The binder covered a patch of the flagellar biosynthesis protein FliW, from Arcobacteraceae, where hydrophobic side chains from strands, loops and short helices lay beside an acidic loop. The binder was a 113-residue nanobody, numbered here sequentially along its chain. Nothing was made or tested at the bench, so every structure and binding outcome is a computed prediction.

Target sequence: MYDVKVPILGFDKIKNMNIKKLDNDFSILEIDSEDGTNMHLLSSNSIKSFDIDINEDFLKKMSIDEDTKISFYFSIVINNPISNSVVNLTAPIVVNEDKKLLGQYVIKDSNCLFTTMAELNT

Starting nanobody sequence: QVQLQESGGGLVQPGGSLRLSCAASGTDFISLRLGWYRQAPGKERELVASINILGRTNYAESVEGRFTISRDNVKNTLYLQMNSLKPEDTAMYYCRDYSGGSWGQGTQVTVSS

Predicted starting complex, target first:
Amino acid sequence: MYDVKVPILGFDKIKNMNIKKLDNDFSILEIDSEDGTNMHLLSSNSIKSFDIDINEDFLKKMSIDEDTKISFYFSIVINNPISNSVVNLTAPIVVNEDKKLLGQYVIKDSNCLFTTMAELNT
Amino acid sequence: QVQLQESGGGLVQPGGSLRLSCAASGTDFISLRLGWYRQAPGKERELVASINILGRTNYAESVEGRFTISRDNVKNTLYLQMNSLKPEDTAMYYCRDYSGGSWGQGTQVTVSS
């Protein structure tokens, strides 16, 4: 169970969420156990060219320092074929694994960061 | 919920081969990860092999090199090719959708001389 320190967009009232790891590529964010709301997640480790600058305010809210174990995830809308799935790179989900904290970091870059799996080098 | 139906089990001699199938159906079925489990009499259900939608696989040590998992996303079908079968492979085999936690009814594999 993870404490939400920076709200997930659209779910501001939900303070605790769970991450169900399926493998090294995919996980499920369990947002609301009462209505079964879930989000599919792609691990940043499945993408060869991911780099992000996180501002100090977010780092403080997430209790992140240079020694903290962090995981990054992207929401993904799965399509058939899988190459047409859409990955949201604009607002990664950041996890403090040491303290079990969760937050969504919205990237302020004006460039569009939504992309398909076909365009990602996984 | 996805509906899962296994087939392809049977009786085979040691060293033989079988191919298990799992047909998956349901509205808008797309599973991030599918797997095969087995349960021998008096034992706990154990993972045999699993495969994600990108094709990345995982195998139990006891079957690696002998079994091959694959999936056909167009047909919504999961396969397990079982070669060099041993008596210790005797079990009820189940497929599972990891995303929804659904199980099939199982198909019996019996390896006996």

At the start, the nanobody's Ile30 and Leu32 (CDR1) and Ile53 and Leu54 (CDR2) lay over the hydrophobic area around the target's Phe26 and Ile78. Its Arg33, Asn52 and Arg56 met the acidic loop at Asp23 and Asp25, and the backbone of Tyr98 (CDR3) hydrogen-bonded to the target's Lys20. Each trial mutated the parent sequence, meaning the best design up to that point.

## Trial 1: I30E and L54H

The nanobody's Ile30 had rested against the target's Ile78 and Asn79, and Leu54 against Asp25, Phe26 and Met117. The predicted outcome for I30E with L54H, compared with the parent sequence, was a large loss. No reliable binding pose emerged. Making two hydrophobic contact residues polar may have been too costly, though their effects could not be separated.

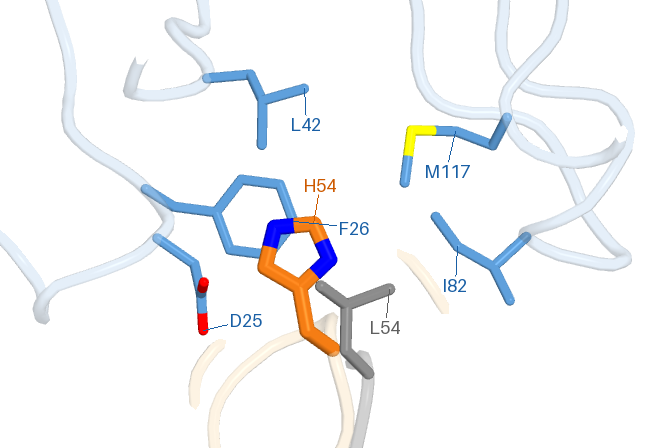
L54H overlaid on the parent pose near the target's Asp25, Phe26 and Met117, with the old side chain gray, the new one orange and target residues blue. The close-ups each come from a single predicted structure, whose polar contacts are dashed; a bond that most other predictions lack is treated as absent in the text.

## Trial 2: R33V

Arg33, in CDR1, had formed a salt bridge with the target's Asp23. In the R33V variant, the modelled hold on the target was weaker. Val33 touched the target's Leu22 instead. The nanobody's Ile53 reached Ile78, and the backbones of Ser31 and Ser99 gained hydrogen bonds to His40 and Lys20, but its Leu32 came away from Leu22, Phe26 and His40. In this background, the gains apparently did not repay the lost salt bridge and loosened packing.

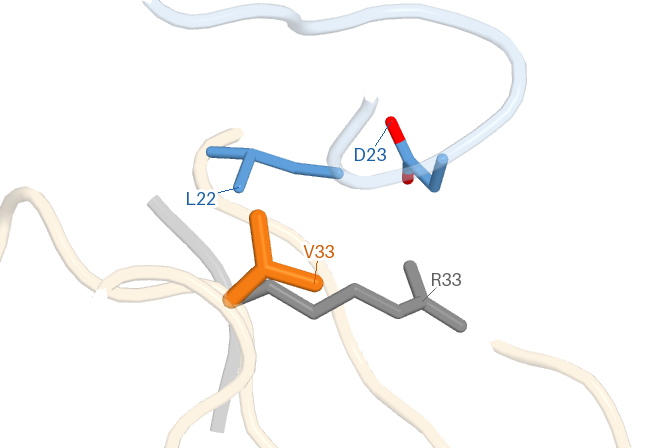
R33V beside the target's Leu22 and Asp23.

## Trial 3: I30P and I53V

Ile30 had contacted the target's Ile78 and Asn79, while Ile53 had leaned on Phe26 and Ile82. The I30P/I53V variant's predicted binding fell far short of the parent sequence. The complex could not be modelled with confidence, leaving no contacts to explain why two smaller, still nonpolar residues fared so poorly here.

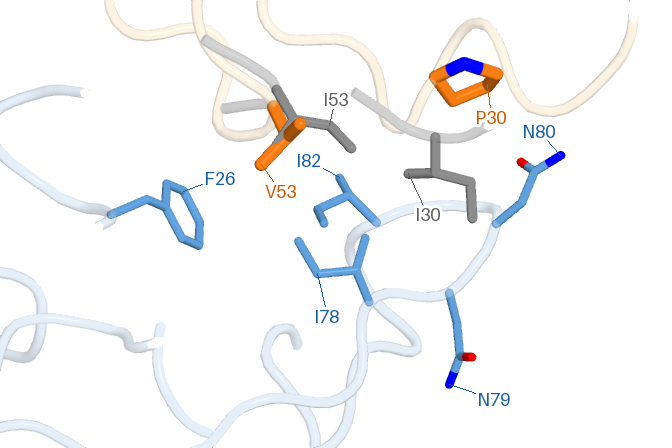
I53V and I30P with the target's Phe26, Ile78, Asn79, Asn80 and Ile82.

## Trial 4: I30L and L54G

Ile30 had sat by the target's Ile78 and Asn79, and Leu54 had covered Asp25, Phe26 and Met117. Relative to the parent sequence, I30L with L54G made the computed interaction much weaker. The variant had no dependable pose. Glycine removed a whole hydrophobic side chain and loosened the backbone, a plausible cause, although I30L could also have contributed.

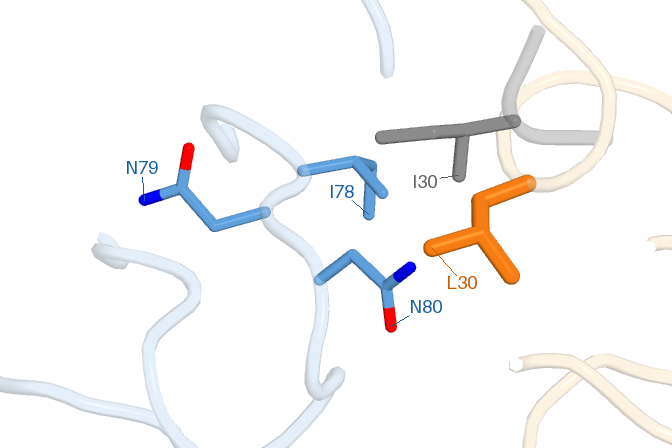
I30L overlaid on the parent pose near the target's Ile78, Asn79 and Asn80.

## Trial 5: L32I, I53E and L54Y

Leu32 had nestled among the target's Leu22, Phe26, His40 and Ile78, and Ile53 and Leu54 had shared Phe26 while reaching Ile82 and Met117, respectively. The predicted result of L32I, I53E and L54Y together was a large loss. The nanobody's placement became uncertain. A charge facing nonpolar residues, a bulkier ring and a shifted branch point could each have disturbed the packing around Phe26.

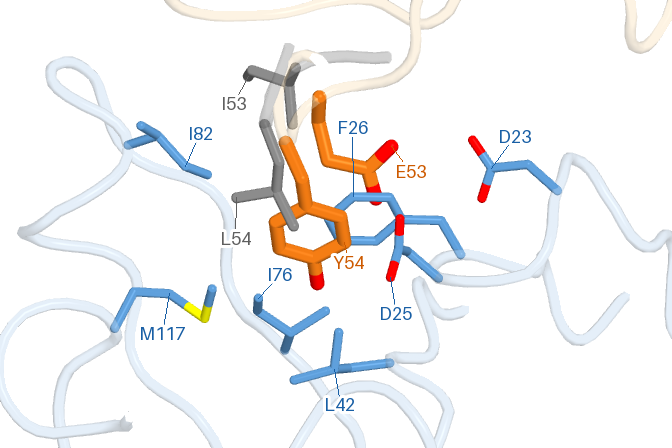
L54Y and I53E overlaid on the parent pose near the target's Asp25, Phe26, Ile82 and Met117.

## Trial 6: F29E

Phe29, in CDR1, had made no consistent contact with the target. With F29E, the nanobody's predicted hold was stronger, and the variant became the parent sequence. Glu29 only grazed the target's His40, too little to explain the gain. An indirect effect on the shape of CDR1 was one possibility.

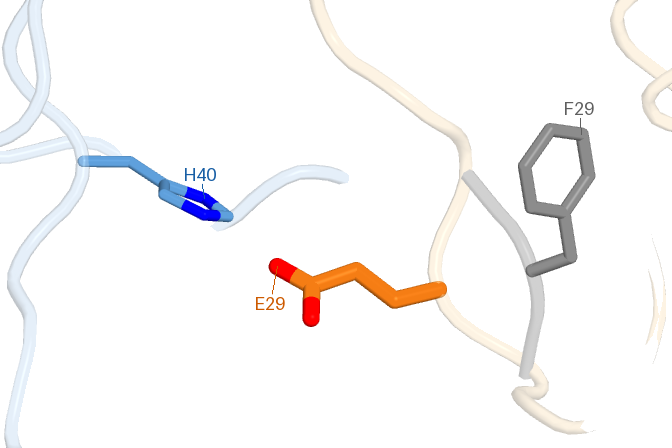
F29E near the target's His40.

## Trial 7: I30P

In the new parent sequence, Ile30 had touched the target's Asn80. The I30P variant's modelled binding roughly matched that of the parent, and the mutation was not kept. Pro30 lay against Ile78 instead, so one small contact seemed to have been traded for another.

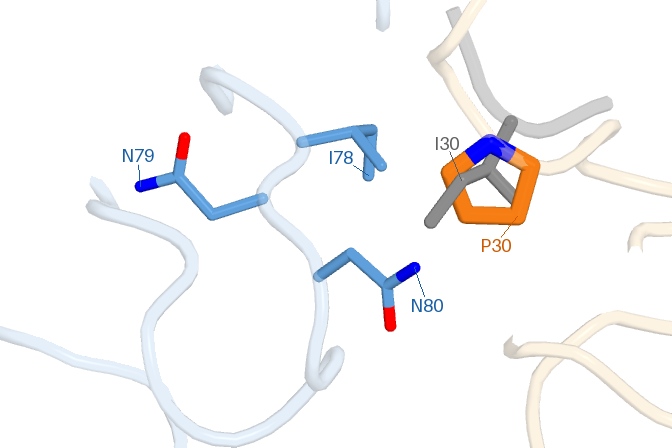
I30P beside the target's Ile78, Asn79 and Asn80.

## Trial 8: I30P, S31L and I53V

Ile30 had touched the target's Asn80, Ser31 had lacked a lasting contact, and Ile53 had met Phe26, Ile78 and Ile82. Relative to the parent sequence, I30P, S31L and I53V made the predicted interaction stronger, and all three were carried forward. Pro30 spanned Ile78 and Asn80, Val53 retained Phe26 and Ile82, and Leu31 found no regular partner.

Proline alone had been neutral, so the gain apparently needed at least one of the other mutations. I30P and I53V had also been the pair in trial 3, which suggested that their effect depended on Glu29, Leu31 or both, perhaps through the conformation of CDR1.

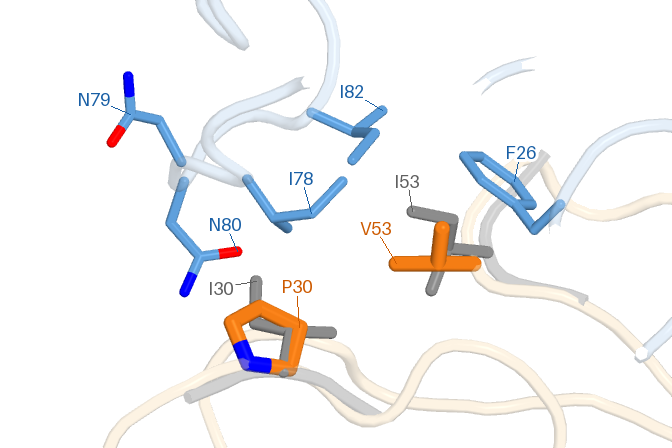
I53V and I30P among the target's Phe26, Ile78, Asn79, Asn80 and Ile82.

## Trial 9: L32F and R56Y

Leu32 had fitted between the target's Leu22, Phe26, His40 and Ile78, and Arg56, in CDR2, had formed a salt bridge with Asp25. Against the parent sequence, the computed outcome for L32F with R56Y was a large loss. No trustworthy pose was found. Phenylalanine may have crowded the leucine's site, and tyrosine could not supply the positive charge, so either could have been responsible.

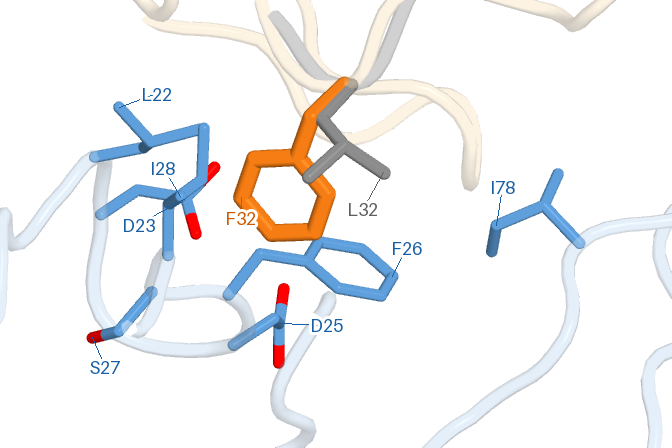
L32F overlaid on the parent pose near the target's Leu22, Phe26, Ile28 and Ile78.

## Trial 10: R33V and S99E

Arg33 had paired with the target's Asp23, while Ser99, in CDR3, had offered only a backbone hydrogen bond to Lys20. In the R33V/S99E variant, the predicted hold on the target was stronger, and both mutations entered the parent sequence. Val33 contacted Leu22 and Asp23. Glu99 kept the backbone bond, lay against Ile28 and His40, and hydrogen-bonded to His40.

The longer glutamate plausibly added an anchor that outweighed the lost salt bridge. However, S99E was not tried alone, and the parent had changed since R33V's loss in trial 2, so the credit stayed with the pair.

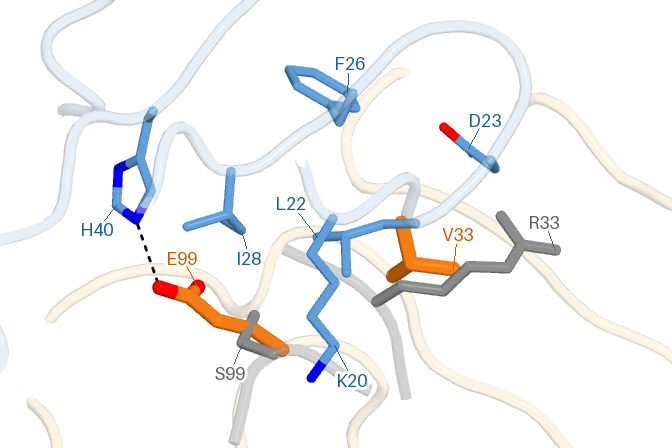
S99E and R33V with the target's Lys20, Leu22, Asp23, Ile28 and His40.

## Trial 11: V33T, V53I and E99T

Val33 had touched the target's Leu22 and Asp23, Val53 had touched Phe26 and Ile82, and Glu99 had engaged Lys20, Ile28 and His40. The V33T/V53I/E99T variant was predicted to underperform the parent sequence by a wide margin. Thr33 hydrogen-bonded to Asp23 but left Leu22, Ile53 kept the valine's partners, and Thr99 retained only the backbone bond to Lys20. The nanobody's Leu54 gained Ile82, while its Pro30 lost Asn80. Giving up the Ile28, His40 and Leu22 contacts was a likely cost, though no mutation was isolated.

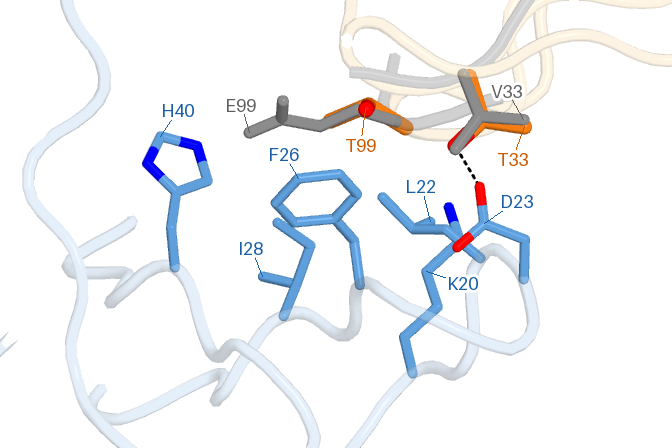
E99T and V33T with the target's Lys20, Leu22, Asp23, Ile28 and His40.

## Trial 12: L54I

Leu54 had lain against the target's Asp25, Phe26 and Met117. Relative to the parent sequence, L54I left the modelled interaction about as strong, and leucine stayed. Ile54 kept Asp25 and Phe26 without reaching Met117, suggesting that this last contact mattered little while a similar aliphatic side chain covered Phe26.

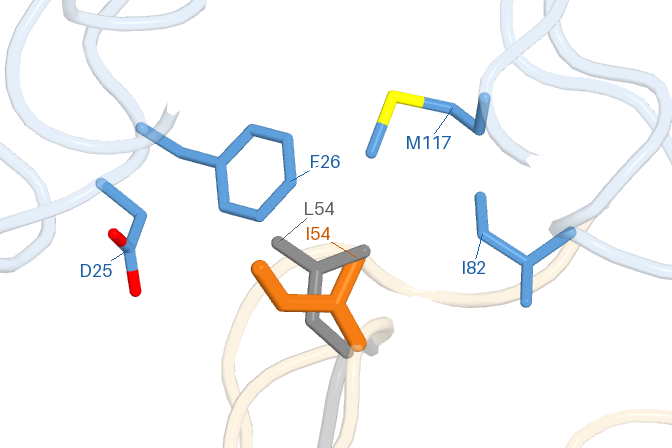
L54I near the target's Asp25, Phe26, Ile82 and Met117.

## Trial 13: E29R, N52D and L54F

Glu29 had only brushed the target's Ile78, Asn52 had hydrogen-bonded to Asp23 and Asp25 while touching Phe26, and Leu54 had contacted Asp25, Phe26 and Met117. The predicted outcome for E29R, N52D and L54F was a large loss against the parent sequence. Arg29 remained peripheral, and Phe54 spread over Phe26, Ile76, Ile82, Ser85 and Met117. The nanobody's Val33 moved from Leu22 to Phe26, and its Val53 gained Ile78. Asp52 lost the hydrogen bonds and sat close to both target aspartates, a repulsion that may have outweighed the broader packing.

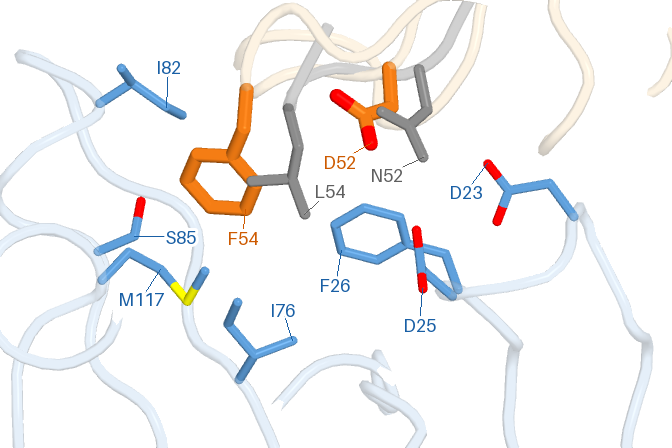
L54F and N52D with the target's Asp23, Asp25, Phe26, Ile76, Ile82 and Met117.

## Trial 14: V53A

Val53 had rested on the target's Phe26 and Ile82. In the V53A variant, the computed hold was essentially unchanged, and valine was retained. Ala53 still reached both residues, so a methyl group appeared to be enough here.

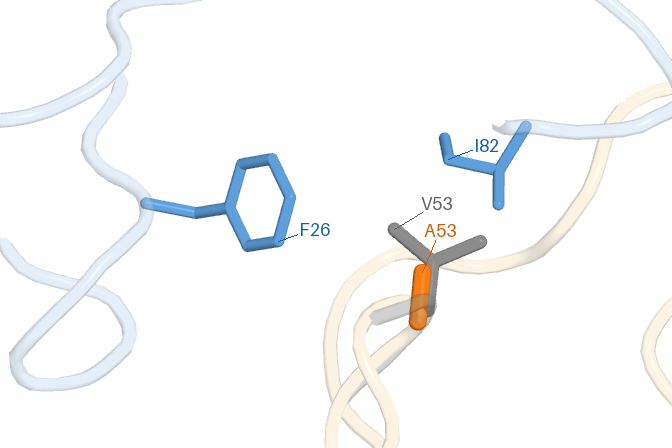
V53A beside the target's Phe26 and Ile82.

## Trial 15: V33M and N52S

Val33 had contacted the target's Leu22 and Asp23, and Asn52 had bridged Asp23 and Asp25 with hydrogen bonds. The V33M/N52S variant's predicted binding lagged far behind the parent sequence. Met33 touched only Asp23, and Ser52 made just glancing contact with the aspartates. Serine was probably too short to replace the amide, though the lost Leu22 contact may have added to the cost.

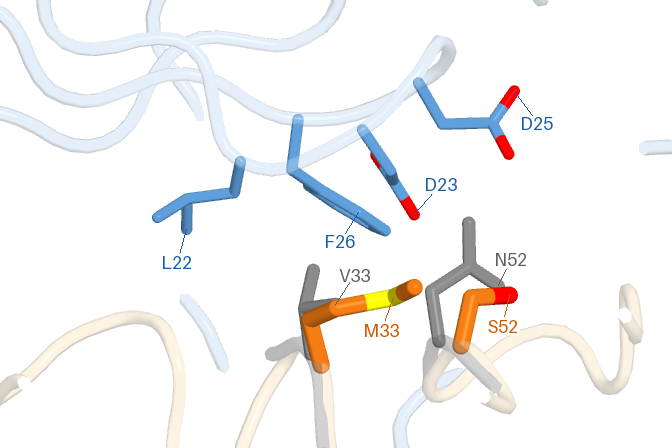
N52S and V33M with the target's Leu22, Asp23, Asp25 and Phe26.

## Trial 16: N52D and V53A

Asn52 had hydrogen-bonded to the target's Asp23 and Asp25, and Val53 had met Phe26 and Ile82. Relative to the parent sequence, N52D with V53A made the predicted interaction much weaker. No credible pose remained. Because V53A alone had been neutral in the same parent, the loss pointed to N52D, which presumably replaced a hydrogen-bond donor with a negative charge beside two acidic residues.

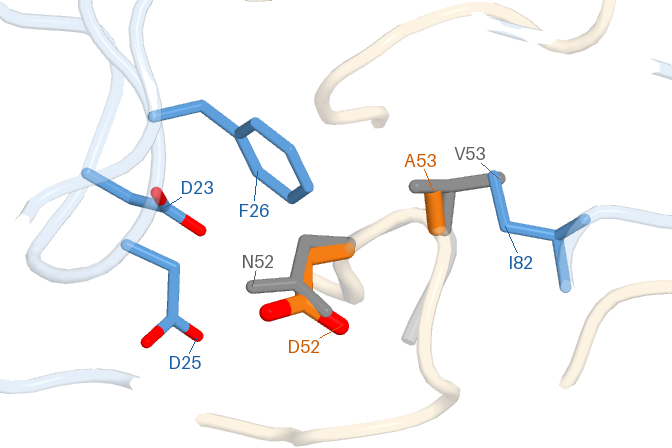
N52D and V53A overlaid on the parent pose near the target's Asp23, Asp25, Phe26 and Ile82.

## The best design and what the target favored

The best design came from trial 10 and carried F29E, I30P, S31L, R33V, I53V and S99E. Its interface was modelled with confidence, and its predicted binding was far better than that of the start.

Final nanobody sequence: QVQLQESGGGLVQPGGSLRLSCAASGTDEPLLVLGWYRQAPGKERELVASINVLGRTNYAESVEGRFTISRDNVKNTLYLQMNSLKPEDTAMYYCRDYEGGSWGQGTQVTVSS

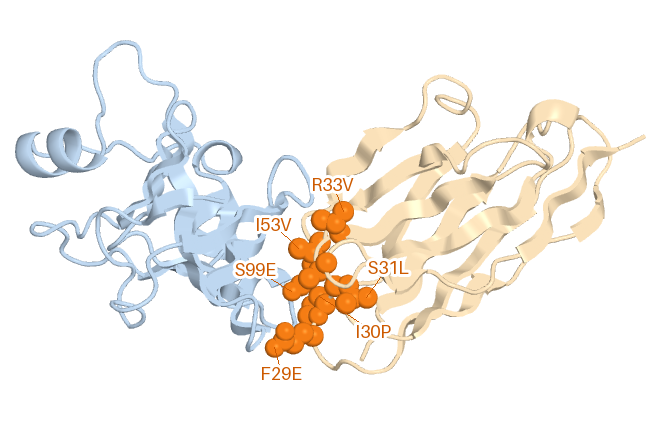
The whole final complex, with the target pale blue, the nanobody pale orange and the side chains that differ from the start as orange spheres.

The predictions favored aliphatic side chains around the target's Phe26. The nanobody's Leu32 sat among Leu22, Phe26, His40 and Ile78, position 53 accepted valine or alanine, and position 54 accepted leucine or isoleucine. Pro30 covered the target's loop from Ile78 to Asn80 but was part of a gain only alongside other mutations. Glu29 helped for reasons the contacts did not reveal.

At the acidic loop, the predictions favored Asn52 as a neutral hydrogen-bond donor to Asp23 and Asp25, with Arg56 paired to Asp25. The salt bridge to Asp23 became dispensable in a design with Val33 against Leu22 and Glu99 reaching Ile28 and His40.

The clearest thing to avoid was a negative charge at nanobody position 52. Shorter side chains at 52 or 99, glutamate at 53, glycine or a ring at 54, and replacement of Leu32 or Arg56 all accompanied large predicted losses, but only in combinations, so each remained a caution rather than a rule.